Editing a nanobody against diaminopimelate epimerase

A phenylalanine on one strand of diaminopimelate epimerase from Bacillaceae marks this binding site, which also takes in nearby helices and loops. The binder is a nanobody of 124 residues. Every structure and outcome here is computed, with no binding experiment behind it.

Target sequence: MPQILFKVQQVNRLENHHIPDTYEATVEVEIINRESGELMKQGTLPVQFNEHGSFPSISHIQQFVSDKKMQTKLLFDIRRYVRKLRPYLQPDEQ

Starting nanobody: QVQLVESGGGSVQAGGSLRLSCAASGSTVSSLAMAWFRQAPGKGREGVAVIDWSTSYADAVKGRFTISQDNAKNTLYLQMNSLKPEDTAMYYCAATKWFPGYAGRLYPEFYGYWGQGTQVTVSS

Predicted starting complex, target first:
Amino acid sequence: MPQILFKVQQVNRLENHHIPDTYEATVEVEIINRESGELMKQGTLPVQFNEHGSFPSISHIQQFVSDKKMQTKLLFDIRRYVRKLRPYLQPDEQ
Amino acid sequence: QVQLVESGGGSVQAGGSLRLSCAASGSTVSSLAMAWFRQAPGKGREGVAVIDWSTSYADAVKGRFTISQDNAKNTLYLQMNSLKPEDTAMYYCAATKWFPGYAGRLYPEFYGYWGQGTQVTVSS
């Protein structure tokens, strides 16, 4: 399996979300070939989060990679990444 | 905006079967996490079944109810067999674009789109 790296680029507070105090992280994702170190794919994926957990966008993951096993790995890896980082994330002002 | 419309409710005697449908528009069912919830009078909404990356069922309906999707018709289904009077409730279709995780899959607060409900009544 390739290596997947994450970096939160931006956090916005969502207004009028059905769950109060919900935020959206814009997460940079890099998929790297383990053998060559070559960058295979790069982009951003949105992940919503609040006190209840972290919630990746299903459709954005489906569009980002076509392989279903990679979609599943990415879904759970990015969810865990944001979930663990939640206490340290601050919304961008303005 | 995702819109959801339930149908297929009705009255049936205990032991009978019903199939509920939820027609979706504004998004494809394959790009959503979808669930059935139910609410009996005087009670809160409880999760019945969810389909996203996998399926999950409330303990009370395991083995009797089956959740499924038809992507060509953009429709979610709930096949309900061996119905009991305790299954009497208003049944709601719900959806989210955001994966709720294993622990949150049957909690209604994680779903942002809701149908208006269809009544299921099971008599003795």

Numbering runs sequentially along each chain, without an antibody scheme. That phenylalanine is the target's F55. In the binder's CDR3, W98 lies across it and its neighbours, F99 reaches the target's helices, and F110 meets target I19, H52 and F55. From CDR2, W53 rests against target I58, T72 and L75. Each design is made from the baseline, the best design so far.

1. What is the predicted verdict on T96L with E109N: tighter, looser or the same binding? Result: Far looser. In the baseline's CDR3, T96 grazes target I58 and E109 makes a backbone hydrogen bond to target H18. The edited nanobody cannot be placed reliably, so neither edit can be singled out, and both are dropped.

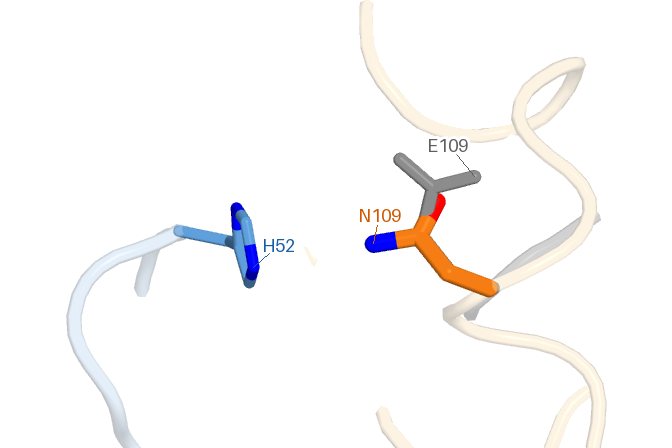
E109N near target H52, laid onto the earlier pose, with the old side chain gray, the new one orange and target residues blue. In every panel, a dashed line is a polar contact in that particular model; the description keeps to bonds found in a majority of the models.

2. Is predicted binding gained or reduced with K97D? Result: Gained. Both residues at this CDR3 position bond backbone to backbone with target I58, but aspartate adds hydrogen bonds to target S57 and S59, including the backbone of S59. A short carboxylate probably suits these donors better than a long lysine. Binder S31 also gains a bond to target Q62, while F99 loses target P56. K97D joins the baseline.

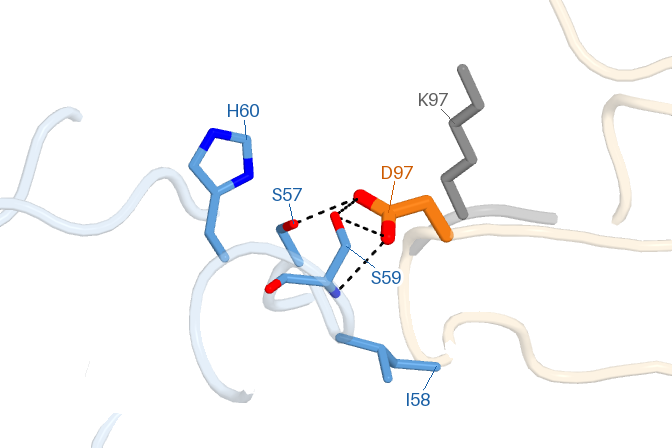
K97D beside target S57, I58, S59 and H60.

3. Is the W98N design predicted to improve on the baseline? Result: No, it is a large step backward. Tryptophan spans target P46, V47, Q48, F55, P56 and S57. Asparagine reaches only Q48 and F55, and its hydrogen bonds to Q48 and the F55 backbone apparently cannot replace the broad ring. W98 stays.

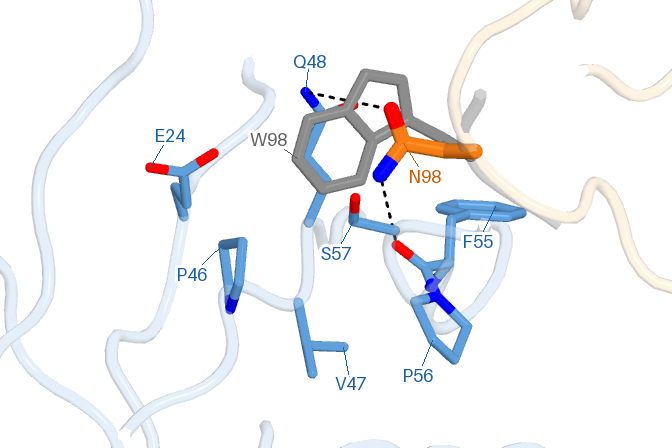
W98N with target P46 to Q48 and F55 to S57.

4. Judge the F99Y design: does modelled binding drop? Result: No, it holds about steady. Tyrosine keeps the backbone bond to target P56 and the contacts with I58, L75, F76 and R79, suggesting room for its hydroxyl. It also leans on P56, while binder S31 and Y102 lose target S59 and F76 respectively. The baseline keeps F99.

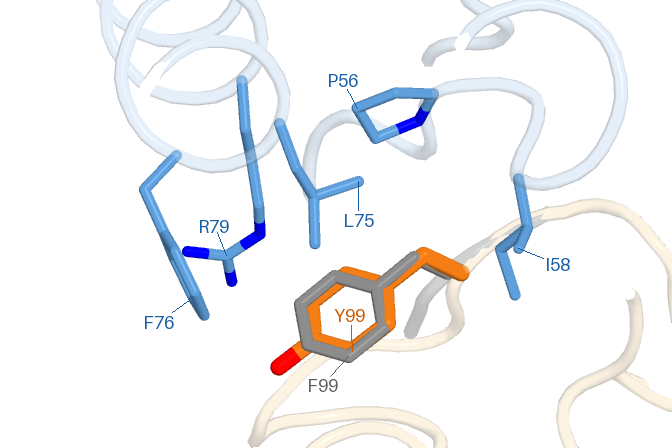
F99Y among target P56, I58, L75, F76 and R79.

5. Would ordering F99I be expected to give me a better binder? Result: No, a much worse one. Phenylalanine nestles among target I58, L75, F76 and R79, whereas the isoleucine design finds no dependable placement. Hydrophobicity alone seems insufficient here, perhaps because a branched chain cannot stand in for a flat ring. The edit is dropped.

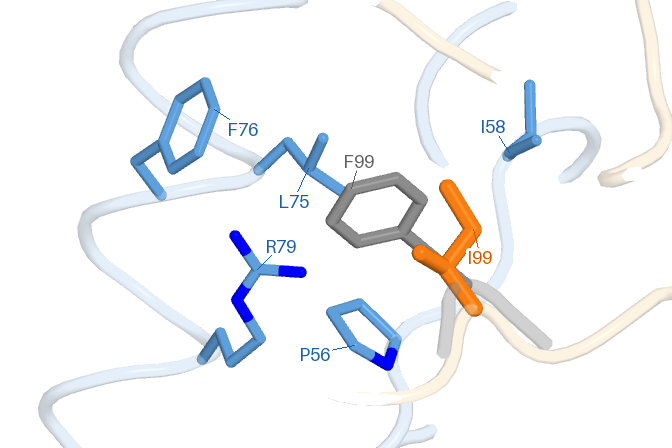
F99I with target I58, L75, F76 and R79.

6. What is the computed verdict on W98N with F99Y: tighter, looser or the same? Result: Looser. Y99 preserves the phenylalanine's contacts, but N98 shrinks the tryptophan's footprint to target Q48 and F55, and binder Y102 leaves target F76. The single edits point to W98N as the cause, though the contacts do not explain why the pair suffers less. Neither is kept.

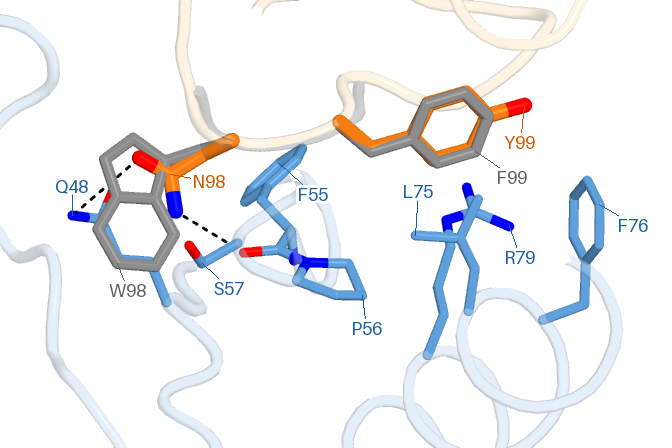
W98N and F99Y with target Q48, F55, P56 and F76.

7. Is modelled binding gained or reduced with W98T and F99Y? Result: Greatly reduced. Threonine touches target Q48, F55 and P56 but gives up P46, V47 and S57, and Y99 loses target I58. Bonds from binder D97 to target S57 and binder S31 to target Q62 also go, although F110 gains a backbone bond to target H18. Threonine is probably too small for this surface. The baseline stands.

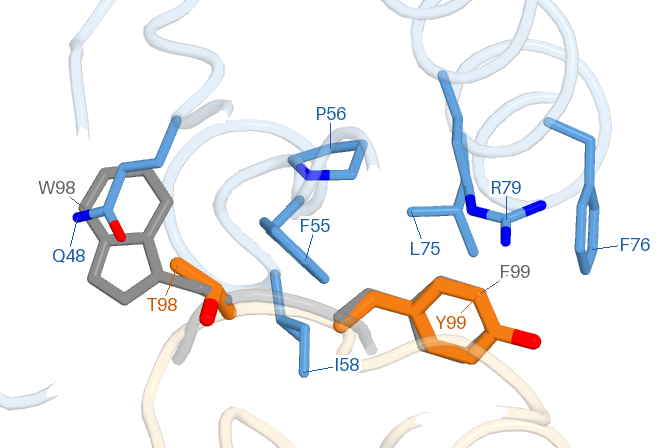
W98T and F99Y with target Q48, F55, P56 and I58.

8. Would you tell me whether F99P is predicted to be an improvement? Result: No, a long step backward. No trustworthy pose emerges, so the reason is an inference. Proline removes the aromatic ring from the target's helices, restricts the loop and lacks an amide hydrogen, which may cost the backbone bond to target P56. F99 stays.

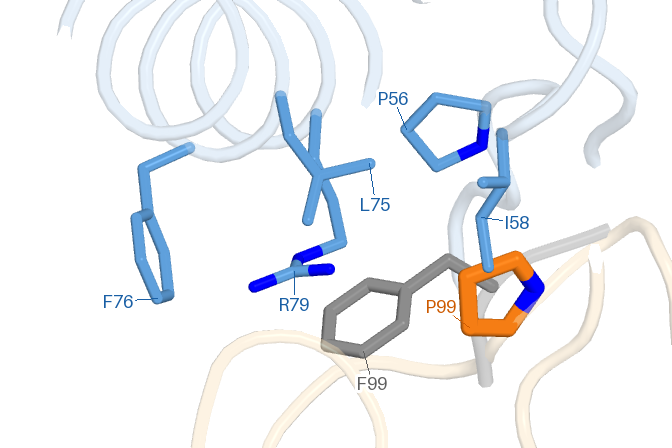
F99P with target P56, I58, L75, F76 and R79.

9. Judge the G101Y design: does predicted binding drop? Result: Yes, it drops. This CDR3 glycine only brushes target R79. Tyrosine lies against both R79 and F76, but binder Y102 loses F76 and binder S31 loses target S59. The new ring may displace its neighbour, or the loop may need glycine's flexibility. G101 stays.

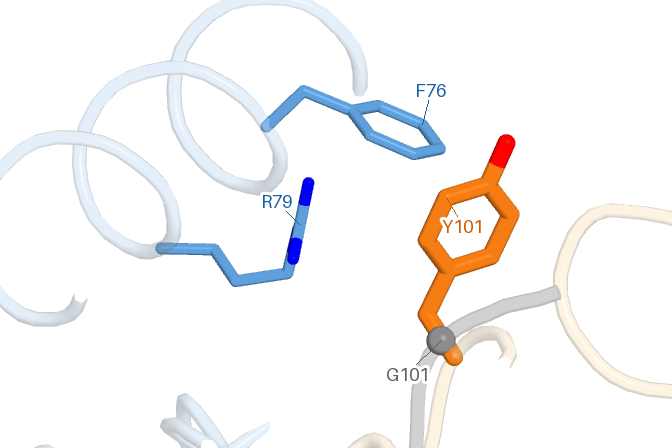
G101Y beside target F76 and R79.

10. Would ordering G104L give me a better predicted binder than I have now? Result: Yes, a better one. Glycine at this CDR3 position makes no lasting contact, whereas leucine reaches target H52 and F55. Covering those rings with a nonpolar side chain plausibly outweighs the lost contact between binder S31 and target S59. G104L joins K97D in the baseline.

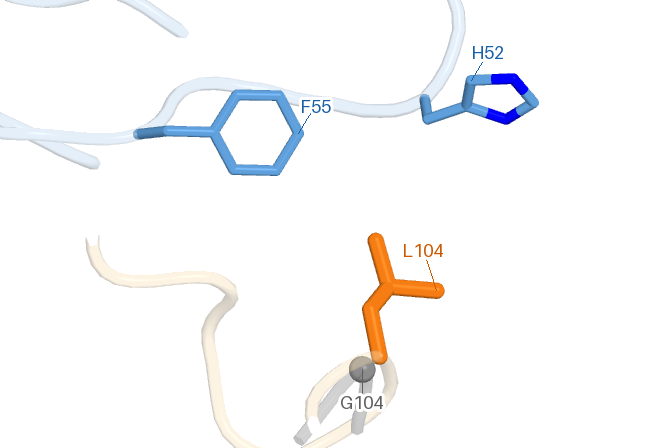
G104L beside target H52 and F55.

11. Give a verdict on T96D with F99Y: is predicted binding tighter, looser or the same? Result: Far looser. Position 96 trades a faint touch on target I58 for one on H18, and binder D97 loses its bonds to target S57 and the S59 backbone. Y99 keeps the ring's contacts and adds packing with target P56. A second negative charge next to D97 may unsettle the loop, but this design does not isolate it. Both edits are dropped.

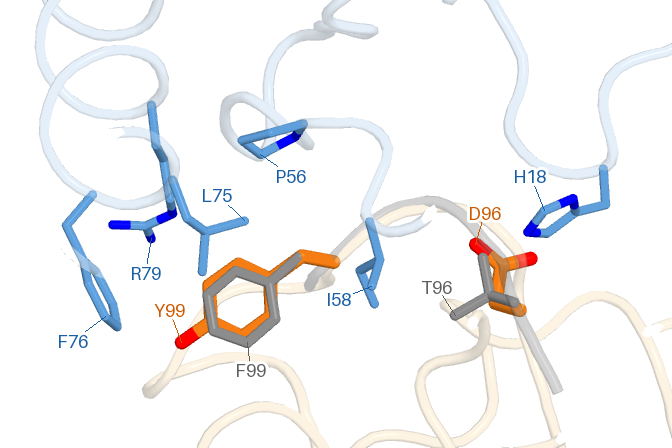
T96D and F99Y with target H18, P56, I58 and F76.

12. On this baseline, is computed binding gained or reduced with W98N and F99Y? Result: Sharply reduced. Y99 holds the same contacts as F99, but N98 surrenders target P46, P56 and S57, and binder Y102 loses target F76. L104 evidently does not make up the difference, and the baseline stands.

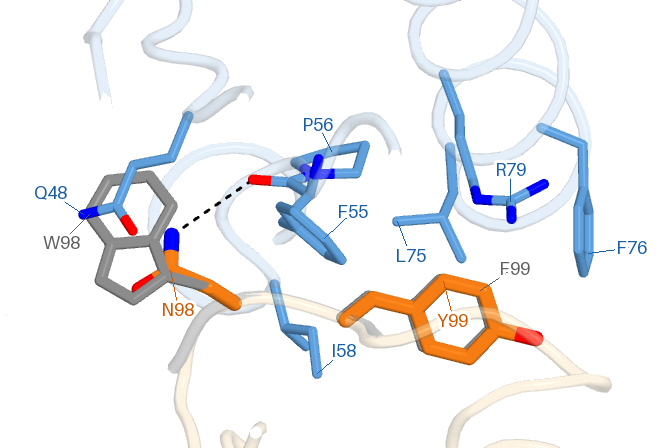
W98N and F99Y with target Q48, F55, P56 and R79.

13. Is F99Y with L106Y predicted to improve on the baseline? Result: Yes, it is an improvement. Y99 adds packing with target P56, while CDR3 position 106 has no stable target contact before or after. Binder Y107 now meets target I19, though S31 and D97 lose their bonds to target Q62 and S57 respectively. F99Y alone is about neutral in design 4, so Y106 may help by reshaping the loop, but it is not tested separately. Both edits enter the baseline.

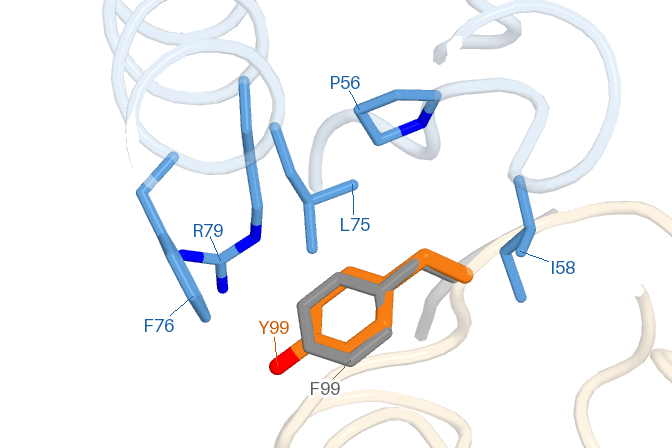
F99Y among target P56, I58, L75, F76 and R79.

14. Judge W98N on the updated baseline: does modelled binding drop? Result: Yes, it drops. Asparagine again hydrogen bonds to target Q48 and the F55 backbone while giving up P46, V47, P56 and S57. Coverage seems to matter more here than polar bonds. W98 stays.

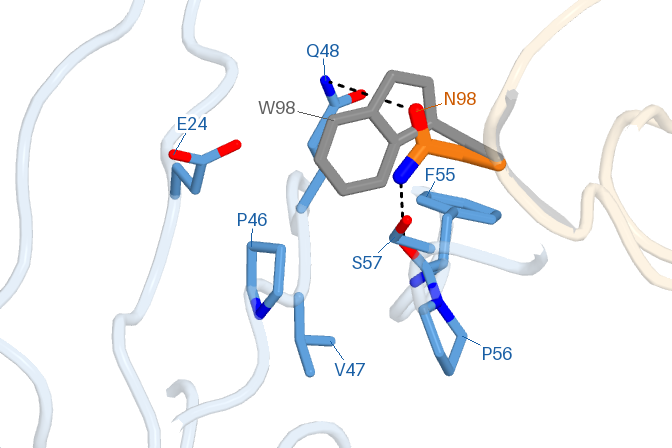
W98N with target P46 to Q48 and F55 to S57.

15. Would ordering T96D be expected to give me a better binder? Result: No, a worse one. T96 has no persistent contact in this baseline, and aspartate only skims target H18. Binder Y107 loses target I19, although S31 and F110 gain bonds to target Q62 and H18 respectively. The charge may disturb the base of CDR3. T96 stays.

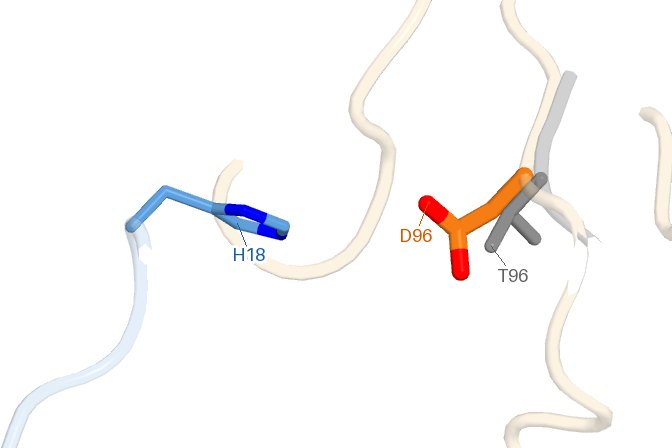
T96D near target H18.

16. What is the predicted verdict on T96D with W98N: tighter, looser or the same? Result: Looser. D96 now hydrogen bonds to target H18, but N98 loses target P46, V47 and S57, and the shifts elsewhere repeat those of design 15. Each edit is also unfavourable alone, and neither is kept.

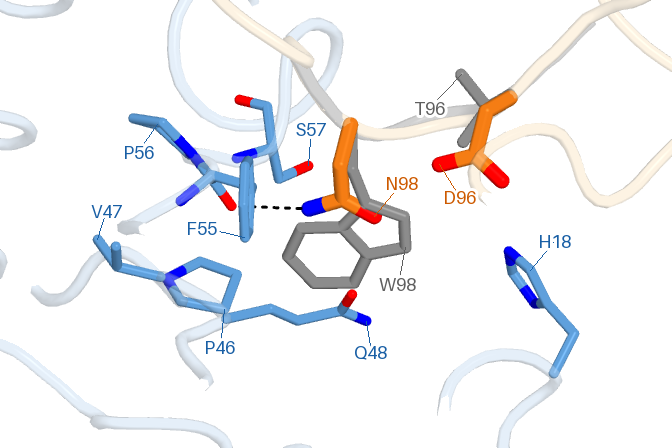
T96D and W98N with target H18, Q48, F55 and P56.

The best overall is design 13, carrying K97D, F99Y, G104L and L106Y. It is predicted to be far better than the starting nanobody, with a confidently modelled interface.

Final sequence: QVQLVESGGGSVQAGGSLRLSCAASGSTVSSLAMAWFRQAPGKGREGVAVIDWSTSYADAVKGRFTISQDNAKNTLYLQMNSLKPEDTAMYYCAATDWYPGYALRYYPEFYGYWGQGTQVTVSS

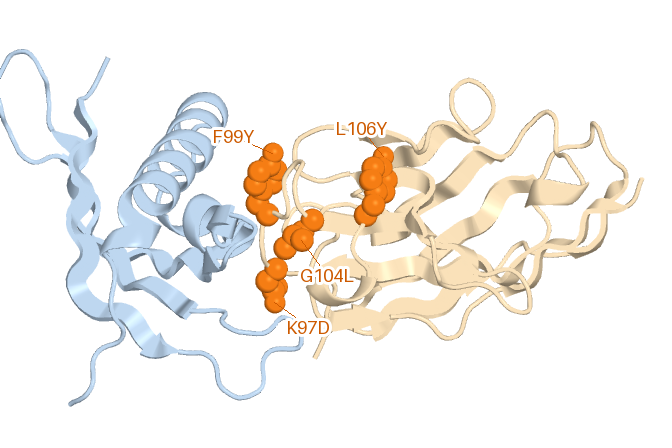
The final complex, with the target pale blue, the binder pale orange and the side chains changed from the start as orange spheres.

What does this target want from a binder? The predictions favor a CDR3 whose positions 97 and 99 bond to the backbone of target I58 and P56. They favor tryptophan at 98 across the surface around target F55, and phenylalanine or tyrosine at 99 against target I58, L75, F76 and R79. Aspartate is preferred to lysine at 97, although its side-chain bonds do not persist in the final model, and leucine at 104 extends the interface over target H52 and F55. Binder S30, W53, Y107 and F110 supply further contacts but are untested, and any benefit from Y106 appears indirect.

The predictions argue against small polar residues at 98, isoleucine or proline at 99, aspartate at 96 and tyrosine at 101. Above all, they favor keeping broad aromatic contact over trading it for new hydrogen bonds.